Designing a minibinder against a resolvase-type catalytic domain

A phenylalanine on a helix near the start of the target chain offers a binder a broad aromatic face. Charged residues follow it along that helix, and a later helix presents a stretch rich in leucine and methionine. The target is a resolvase/invertase-type recombinase catalytic domain-containing protein from Planctomycetia, and the binder is a 90-residue minibinder.

Target sequence: MAKYYASCGSQTLTISAPTAQFAAMRLIDEIMAAHVWIYDDASMSEQTRRDHLVLEALLHLGATVCVSQRGLGRNDEGEFGVPELLDEWHKLMMGLTQMTIAVGLTQRRVLPPAIDSTNSPNNPR

Starting binder: MIFERFKKYFKLDDKEILKIEKEFEKEIKNVPEEDRTDFAAEFLEKEKKENKIKVFLAVVDVVLKYLGYNDDEIEWLLIMFFKYKFGIDV

In silico complex, binder last:
């Protein structure tokens, strides 16, 4: 885990992540959260979903993400392509979702973290 | 094994997770890359009457390692996924 300074277009964030690439993927996800609805549309093919995400990224993000541990513009700055980052991140999220369904980790909250199982979902505290 | 946050949160035993990982590795090692996700889902279906978190973590750890992720990347990804999908801070 390390602290990364990341930028894409006019957006900048400081992100804790295990690698520069994961920091870049997280930045894109953070910016795109308001614009991405593809997981709610079950009729969309996987290829159409990927193409839509790339188009939305080009409309709302720059073409690349710059990442540095020392500060943006410093000599350790790396650069990542947005389409490639989106593709990898969404493949990971879809695969993990498929596996949760297969094992039966469902919309019911993962069974009780700190609260005794009283079968009362409306009062978590 | 580095699922320290998950082990503490769900009170899991490393030895049981490692046992499941070894069983799954024997079955998936010869599966073509394009079929690994579907194979993993079938394995999870077969095992789903057991402790679901243990089986999930074991299978995901193996699959992501085959994709080239290290232990820190895998745990970080899973922490983010649980927060995103289930609203849980592990």
């Amino acid at each position: 885990m390390a602290k990364y300074y990341a930028s894409c277009g006019s957006q900048t964030l400081t992100i804790s992540a295990p690698t520069a690439q994961f920091a870049a993927m997280r930045l894109i996800d953070e910016i795109m959260a308001a614009h991405v609805w593809i997981y709610d549309d079950a009729s969309m093919s996987e290829q159409t979903r990927r193409d839509h995400l790339v188009l939305e990224a080009l409309l709302h993000l720059g073409a690349t993400v710059c990442v540095s541990q020392r500060g943006l513009g410093r000599n350790d700055e790396g650069e990542f392509g947005v389409p490639e980052l989106l593709d990898e991140w969404h493949k990971l999220m879809m695969g993990l979702t498929q596996m949760t369904i297969a094992v039966g980790l469902t919309q019911r909250r993962v069974l009780p973290p700190a609260i005794d199982s009283t079968n009362s979902p409306n009062n978590p505290r | 094994m580095i699922f320290e946050r998950f082990k503490k949160y769900f009170k899991l035993d490393d030895k049981e997770i490692l046992k499941i990982e070894k069983e799954f590795e024997k079955e998936i090692k010869n599966v073509p890359e394009e079929d690994r996700t579907d194979f993993a889902a079938e394995f999870l279906e077969k095992e789903k009457k057991e402790n679901k978190i243990k089986v999930f973590l074991a299978v995901v750890d193996v699959v992501l390692k085959y994709l080239g992720y290290n232990d820190d990347e895998i745990e970080w990804l899973l922490i983010m996924f649980f927060k995103y999908k289930f609203g849980i801070d592990v």

All structures here are computer models, and every effect on binding is predicted from them, not measured. Each step alters the working design, the best binder so far, and is compared with it.

1. F82Q replaces the binder's Phe82, which rests against the target's Val110 from helix 5. Predicted affinity decreases sharply, and Phe82 stays. The variant cannot be placed reliably on the target. Losing so small a contact hardly explains this, so the ring may also support the binder's own fold.

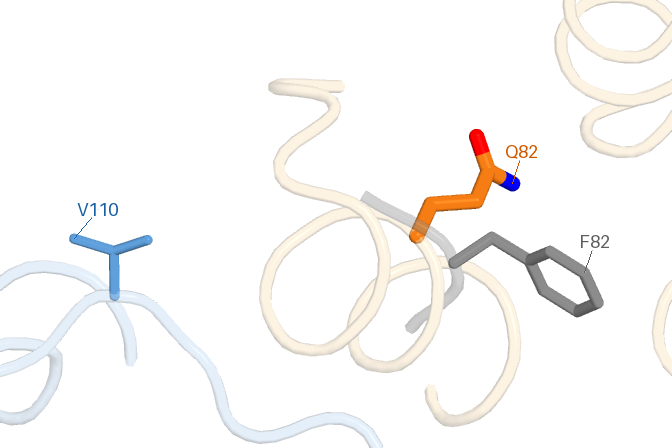
F82Q is shown with target Val110, with the old side chain gray, the new one orange and target residues blue, as in the other close-ups. Throughout, dashed lines are the polar contacts of just the one model drawn; the text counts only contacts that most of the models share.

2. D38N/F86A changes the binder's Asp38, hydrogen-bonded to target Gln98, and Phe86, which lies against target Thr100 and Val110. The predicted effect is positive, and both changes enter the working design. Asn38 keeps the hydrogen bond, while Ala86 has no lasting contact. The binder shifts, bringing its Ala40 and Val60 onto target Met99 and giving up contacts with target Leu105 and Val110. The new seating may suit the target's helix better, but neither change can be credited alone.

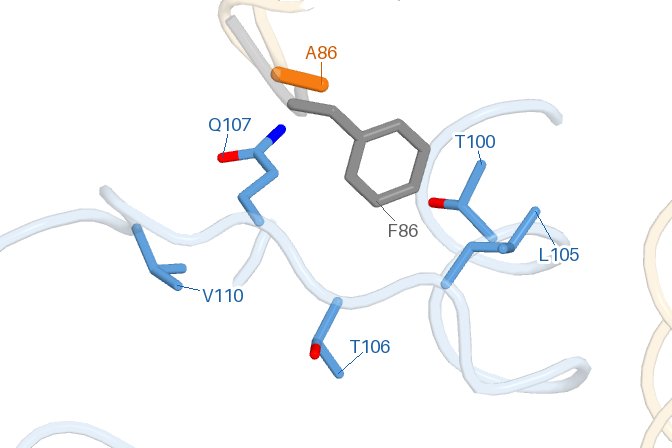
F86A is shown with target Thr100, Leu105, Thr106, Gln107 and Val110.

3. L77K puts a charge on helix 5, where the binder's Leu77 nestles against target Phe22 and Leu92. This is predicted to weaken binding greatly and is dropped. No dependable binding arrangement emerges, probably because lysine's charge would have to shed water and sit between nonpolar groups.

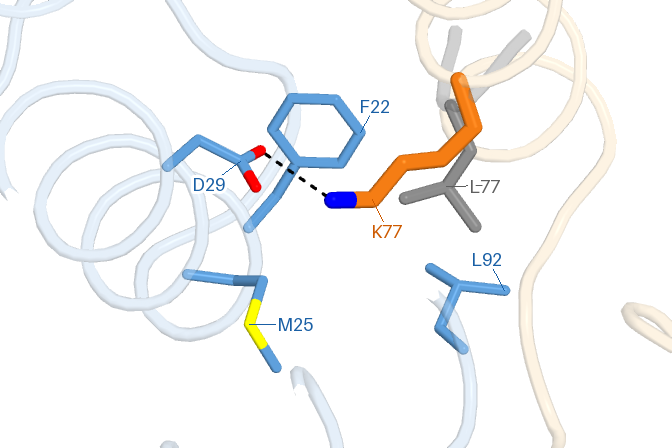
L77K is shown with target Phe22, Met25, Asp29 and Leu92.

4. L77V shortens that same leucine, the binder's link between target Phe22 and Leu92. Predicted affinity decreases, so leucine remains. Val77 still meets Phe22 but no longer reaches Leu92. With step 3, this suggests that the position needs both nonpolar character and enough length.

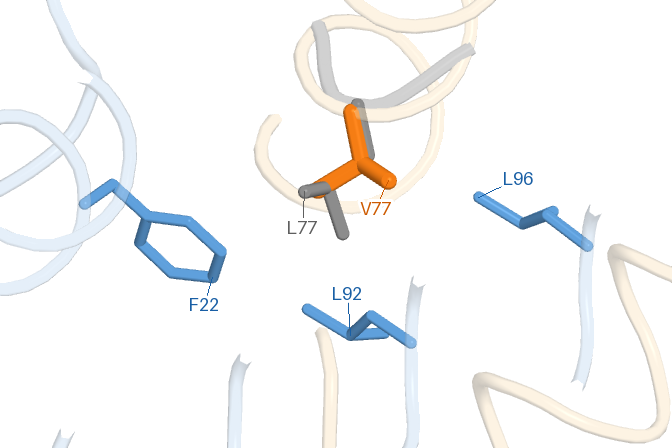
L77V is shown with target Phe22, Leu92 and Leu96.

5. K52H/F56W alters helix 4. The binder's Lys52 touches target Val103 and hydrogen-bonds to its backbone, while Phe56 sits among target Met99, Thr100, Val103 and Leu105. Predicted affinity is essentially unchanged, and the pair is not adopted. The binder docks differently, with His52 against target Pro112 and Pro113, and Trp56 against Met99 and Pro112. Aromatic rings stack well on proline, which may offset the lost contacts.

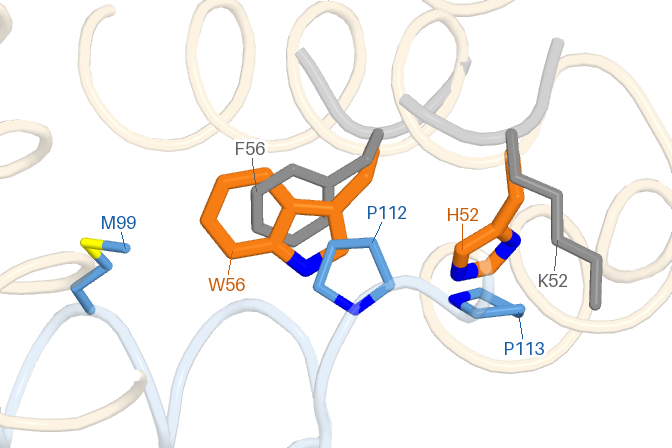
F56W and K52H are shown with target Met99, Pro112 and Pro113, with the old binder laid onto the new pose.

6. E73K/M80D reverses the charge of the binder's Glu73, which lies along target Pro18 and Phe22, and makes an acid of Met80, which only grazes target Ile15 and Arg26. The predicted effect is strongly negative, and both are discarded. The model finds no convincing placement. Lys73 might be repelled by target Arg26, or Asp80 by target Asp29, but the two changes cannot be separated.

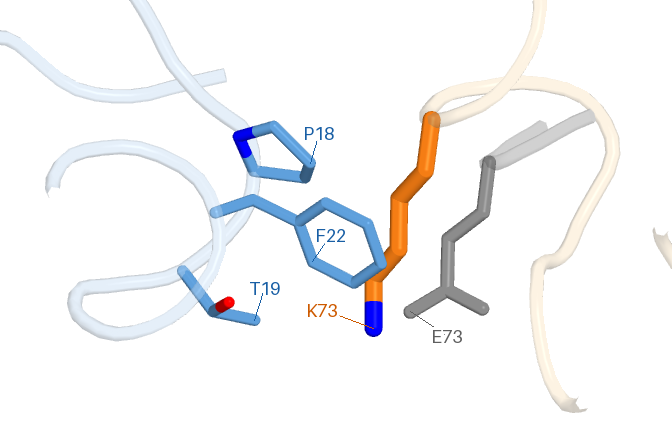
E73K is shown with target Pro18, Thr19 and Phe22.

7. Y84R replaces the binder's Tyr84, which leans on target Arg26 from helix 5. Predicted affinity increases greatly, and Arg84 joins the working design. It forms salt bridges with target Asp29 and Glu30 and lies along Ala33 and Val36. Arginine likely suits this spot because its tip pairs with acids while its stem covers nonpolar surface. That apparently outweighs the like charge of nearby Arg26 and the loss of a salt bridge from binder Lys85 to Asp29. Helix 4 also regains contact with target Leu105.

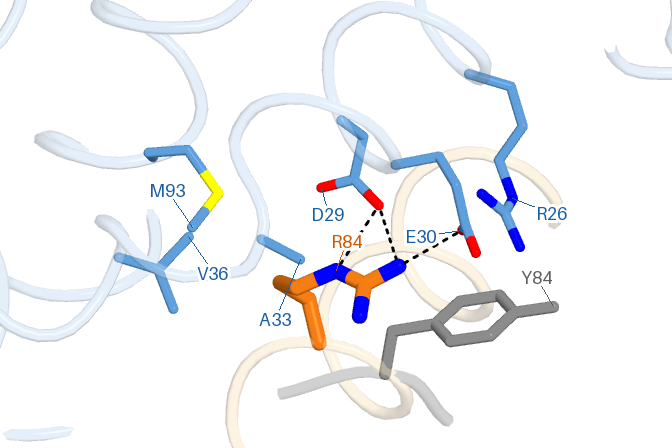
Y84R is shown with target Arg26, Asp29, Glu30, Ala33, Val36 and Met93.

8. K52R/L78Q changes the binder's Lys52, now touching target Gly104 and Leu105 and hydrogen-bonded to the Gly104 backbone, and Leu78, which meets target Leu96. The pair is predicted to weaken binding severely and is set aside. The complex has no trustworthy model. A polar amide against Leu96 is a plausible cause, since arginine preserves the charge at position 52, but neither change is tested alone.

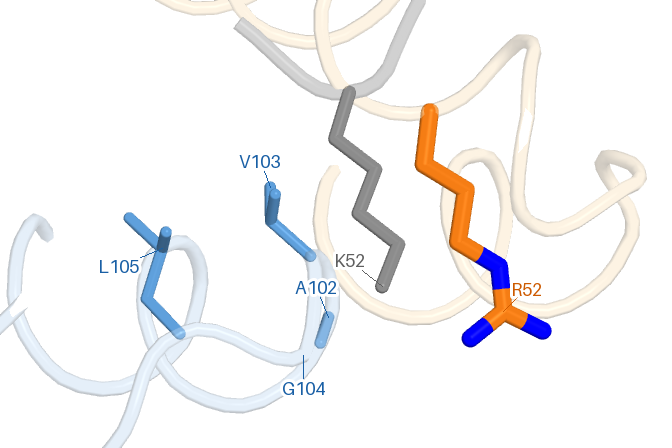
K52R is shown with target Ala102, Val103, Gly104 and Leu105.

9. A41V/D72E enlarges the binder's Ala41, which touches target Gln98 from helix 3, and Asp72, which has no consistent target contact. Predicted affinity increases, and both changes carry forward. Val41 reaches target Ala102 as well as Gln98. Glu72 meets target Met1 and Pro18 and hydrogen-bonds to the Met1 backbone, while binder Asn38 loses its bond to Gln98. Extra reach probably helps, though either change could be responsible.

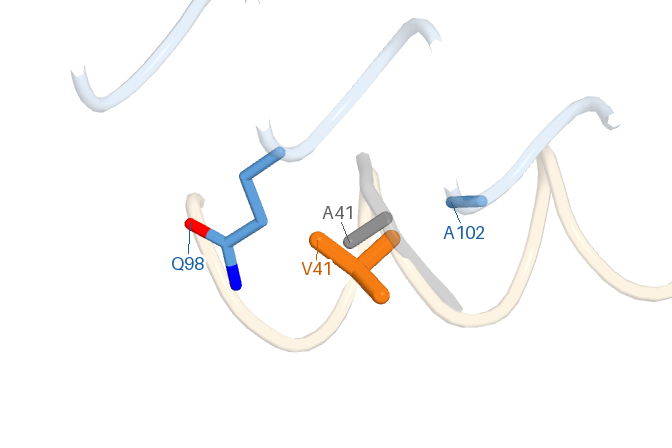
A41V is shown with target Gln98 and Ala102.

10. K48A/I53L changes the binder's Lys48, a loop residue with no stable hold on the target, and Ile53, which brushes target Leu105. The predicted effect is negative, so the working design stands. Ala48 gains contact with target Val103, but Leu53 makes no persistent contact, and binder Lys52 loses Gly104 and Leu105, including its hydrogen bond. Disturbing that grip on the target loop may cost more than the small gains repay.

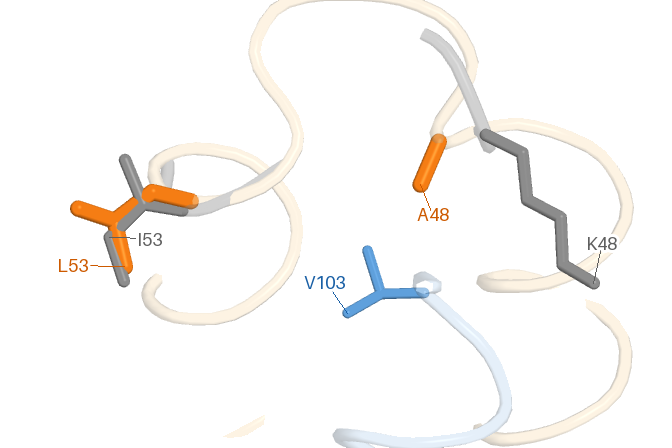
K48A and I53L are shown with target Val103, with the old binder laid onto the new pose.

11. K11G removes the side chain of the binder's Lys11, a loop residue that does not regularly touch the target. The predicted effect is neutral, and lysine is retained. Gly11 does not engage the target either, so the interface probably has little stake in this position.

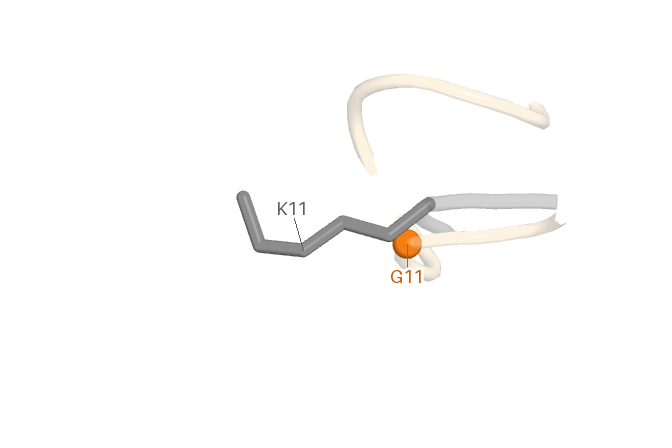
K11G is shown with no target residue close enough to be drawn.

12. E45F puts a ring on helix 3, where the binder's Glu45 rests on target Ala102. Predicted affinity decreases, and the change is left behind. Phe45 touches the same alanine and gains no other partner. The contacts do not explain the loss, though the ring may be left largely exposed to water.

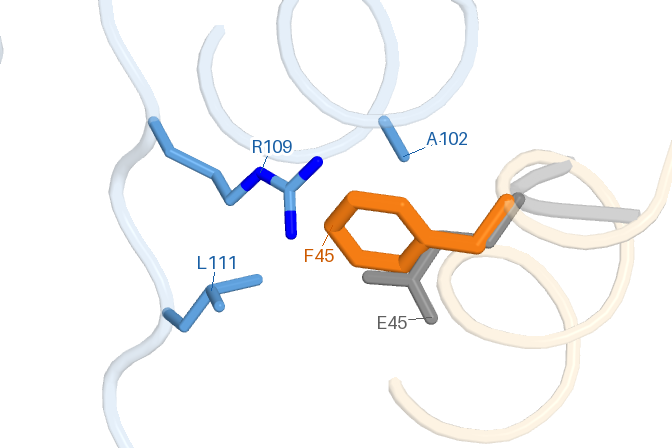
E45F is shown with target Ala102, Arg109 and Leu111, with the old binder laid onto the new pose.

13. L64G/K85M changes the binder's Leu64, in light contact with target Leu92, and Lys85, which runs along target Val36, Met93 and Thr97 and forms a salt bridge with Asp40. A large drop in affinity is predicted, and neither change is kept. Gly64 loses its contact, Met85 only skims Asp40 and Thr97, and binder Lys52 loses its hydrogen bond to target Gly104. The missing salt bridge and a glycine loosening helix 4 could both contribute.

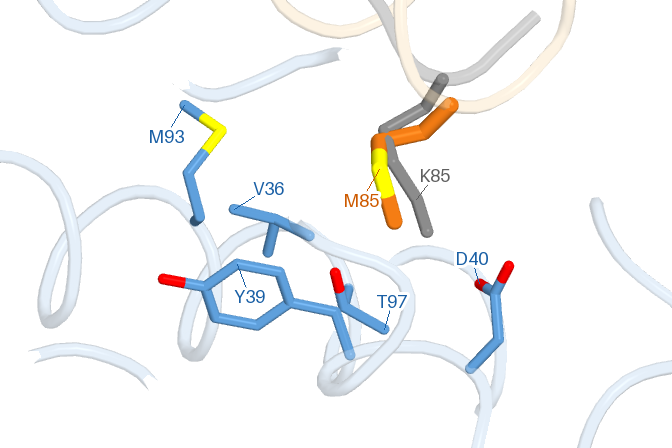
K85M is shown with target Val36, Tyr39, Asp40, Met93 and Thr97.

14. L64Q/F81E again changes the binder's Leu64, at the edge of target Leu92, along with Phe81, which sits among target Met93, Leu96, Thr97 and Thr100. The predicted effect is very negative, and the pair is dropped. No reliable docked structure results. Glutamate is likely a poor fit for the largely nonpolar patch under Phe81, although this step and step 13 both remove Leu64, which may matter to the binder's core.

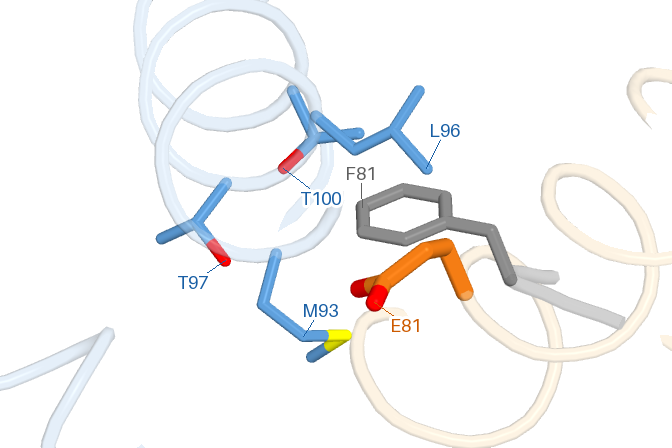
F81E is shown with target Met93, Leu96, Thr97 and Thr100.

15. A40H/E73P replaces the binder's Ala40, just within reach of target Met99, and Glu73, which lies against target Pro18 and Phe22. This is predicted to weaken binding drastically and goes no further. The binder's position becomes uncertain. Proline could distort helix 5, and histidine could crowd Met99. As in step 6, losing Glu73 may itself matter, but a second change clouds the comparison.

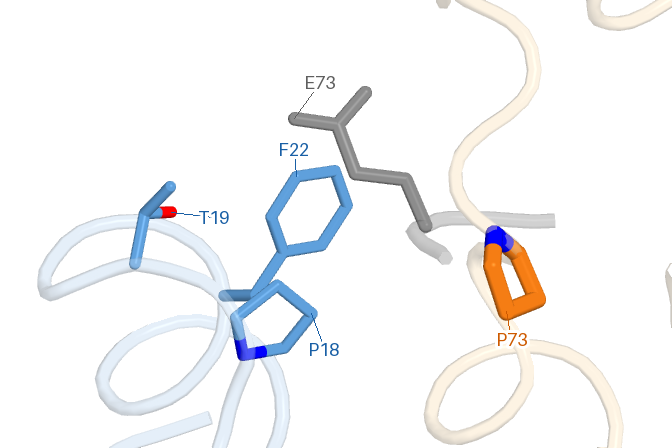
E73P is shown with target Pro18, Thr19 and Phe22, with the variant laid onto the earlier design's pose.

16. A40E/E72M changes the binder's Ala40, at the fringe of target Met99, and Glu72, which touches target Met1 and Pro18 and hydrogen-bonds to the Met1 backbone. Predicted affinity decreases, so the working design is unaltered. Glu40 finds no regular partner, and Met72 keeps the packing but loses the hydrogen bond. Binder Val60 replaces Val63 against Met99. The lost bond may explain the decline, as may a larger residue at position 40.

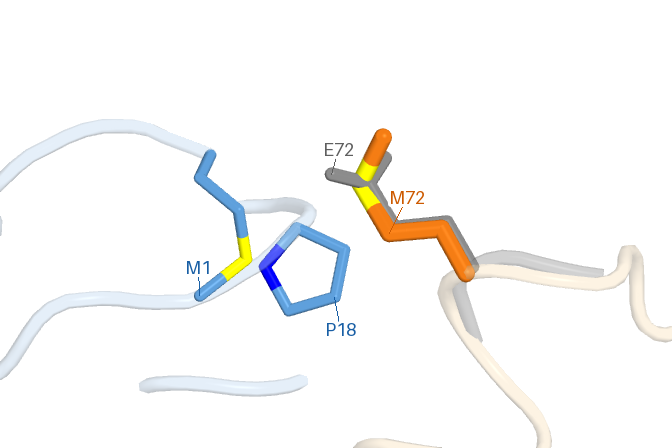
E72M is shown with target Met1 and Pro18.

The best design overall is the one from step 9, carrying D38N/A41V/D72E/Y84R/F86A. It has a confidently modelled interface and is predicted to bind far more strongly than the starting binder.

Final binder: MIFERFKKYFKLDDKEILKIEKEFEKEIKNVPEEDRTNFAVEFLEKEKKENKIKVFLAVVDVVLKYLGYNDEEIEWLLIMFFKRKAGIDV

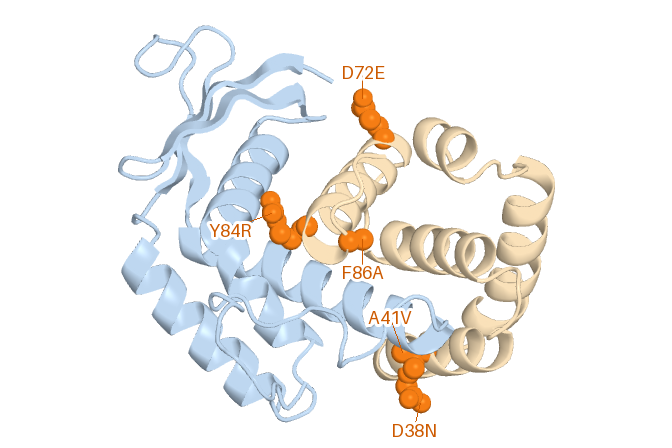
The whole final complex is shown with the target pale blue, the binder pale orange and the side chains that differ from the start as orange spheres.

The predictions favor a binder with a nonpolar center and well-placed charges beside it. On binder helix 5, Leu77 spans target Phe22 and Leu92, Leu78 meets Leu96, and Phe81 covers the patch around Met93. Binder Tyr69 and Trp76, never varied here, add aromatic packing around target Phe22. From helices 3 and 4, binder Val41, Leu44, Val55 and Phe56 cover the target's surface from Gln98 to Leu105.

The target's acids favor long, positive side chains. The clearest single gain is binder Arg84 against target Asp29 and Glu30, and binder Lys85 pairs with target Asp40. At the edges, the models favor polar residues that reach the target's backbone, with binder Glu72 bonding to Met1 and Lys52 to Gly104, though this evidence comes from paired changes.

The predictions argue against charging or shortening binder position 77, placing a ring at 45, or making Phe82 polar, even though it has no clear target contact in the final model. Less certainly, they discourage polar replacements for binder Leu78 and Phe81, glycine or proline within the contacting helices, and the loss of Leu64 or Glu73.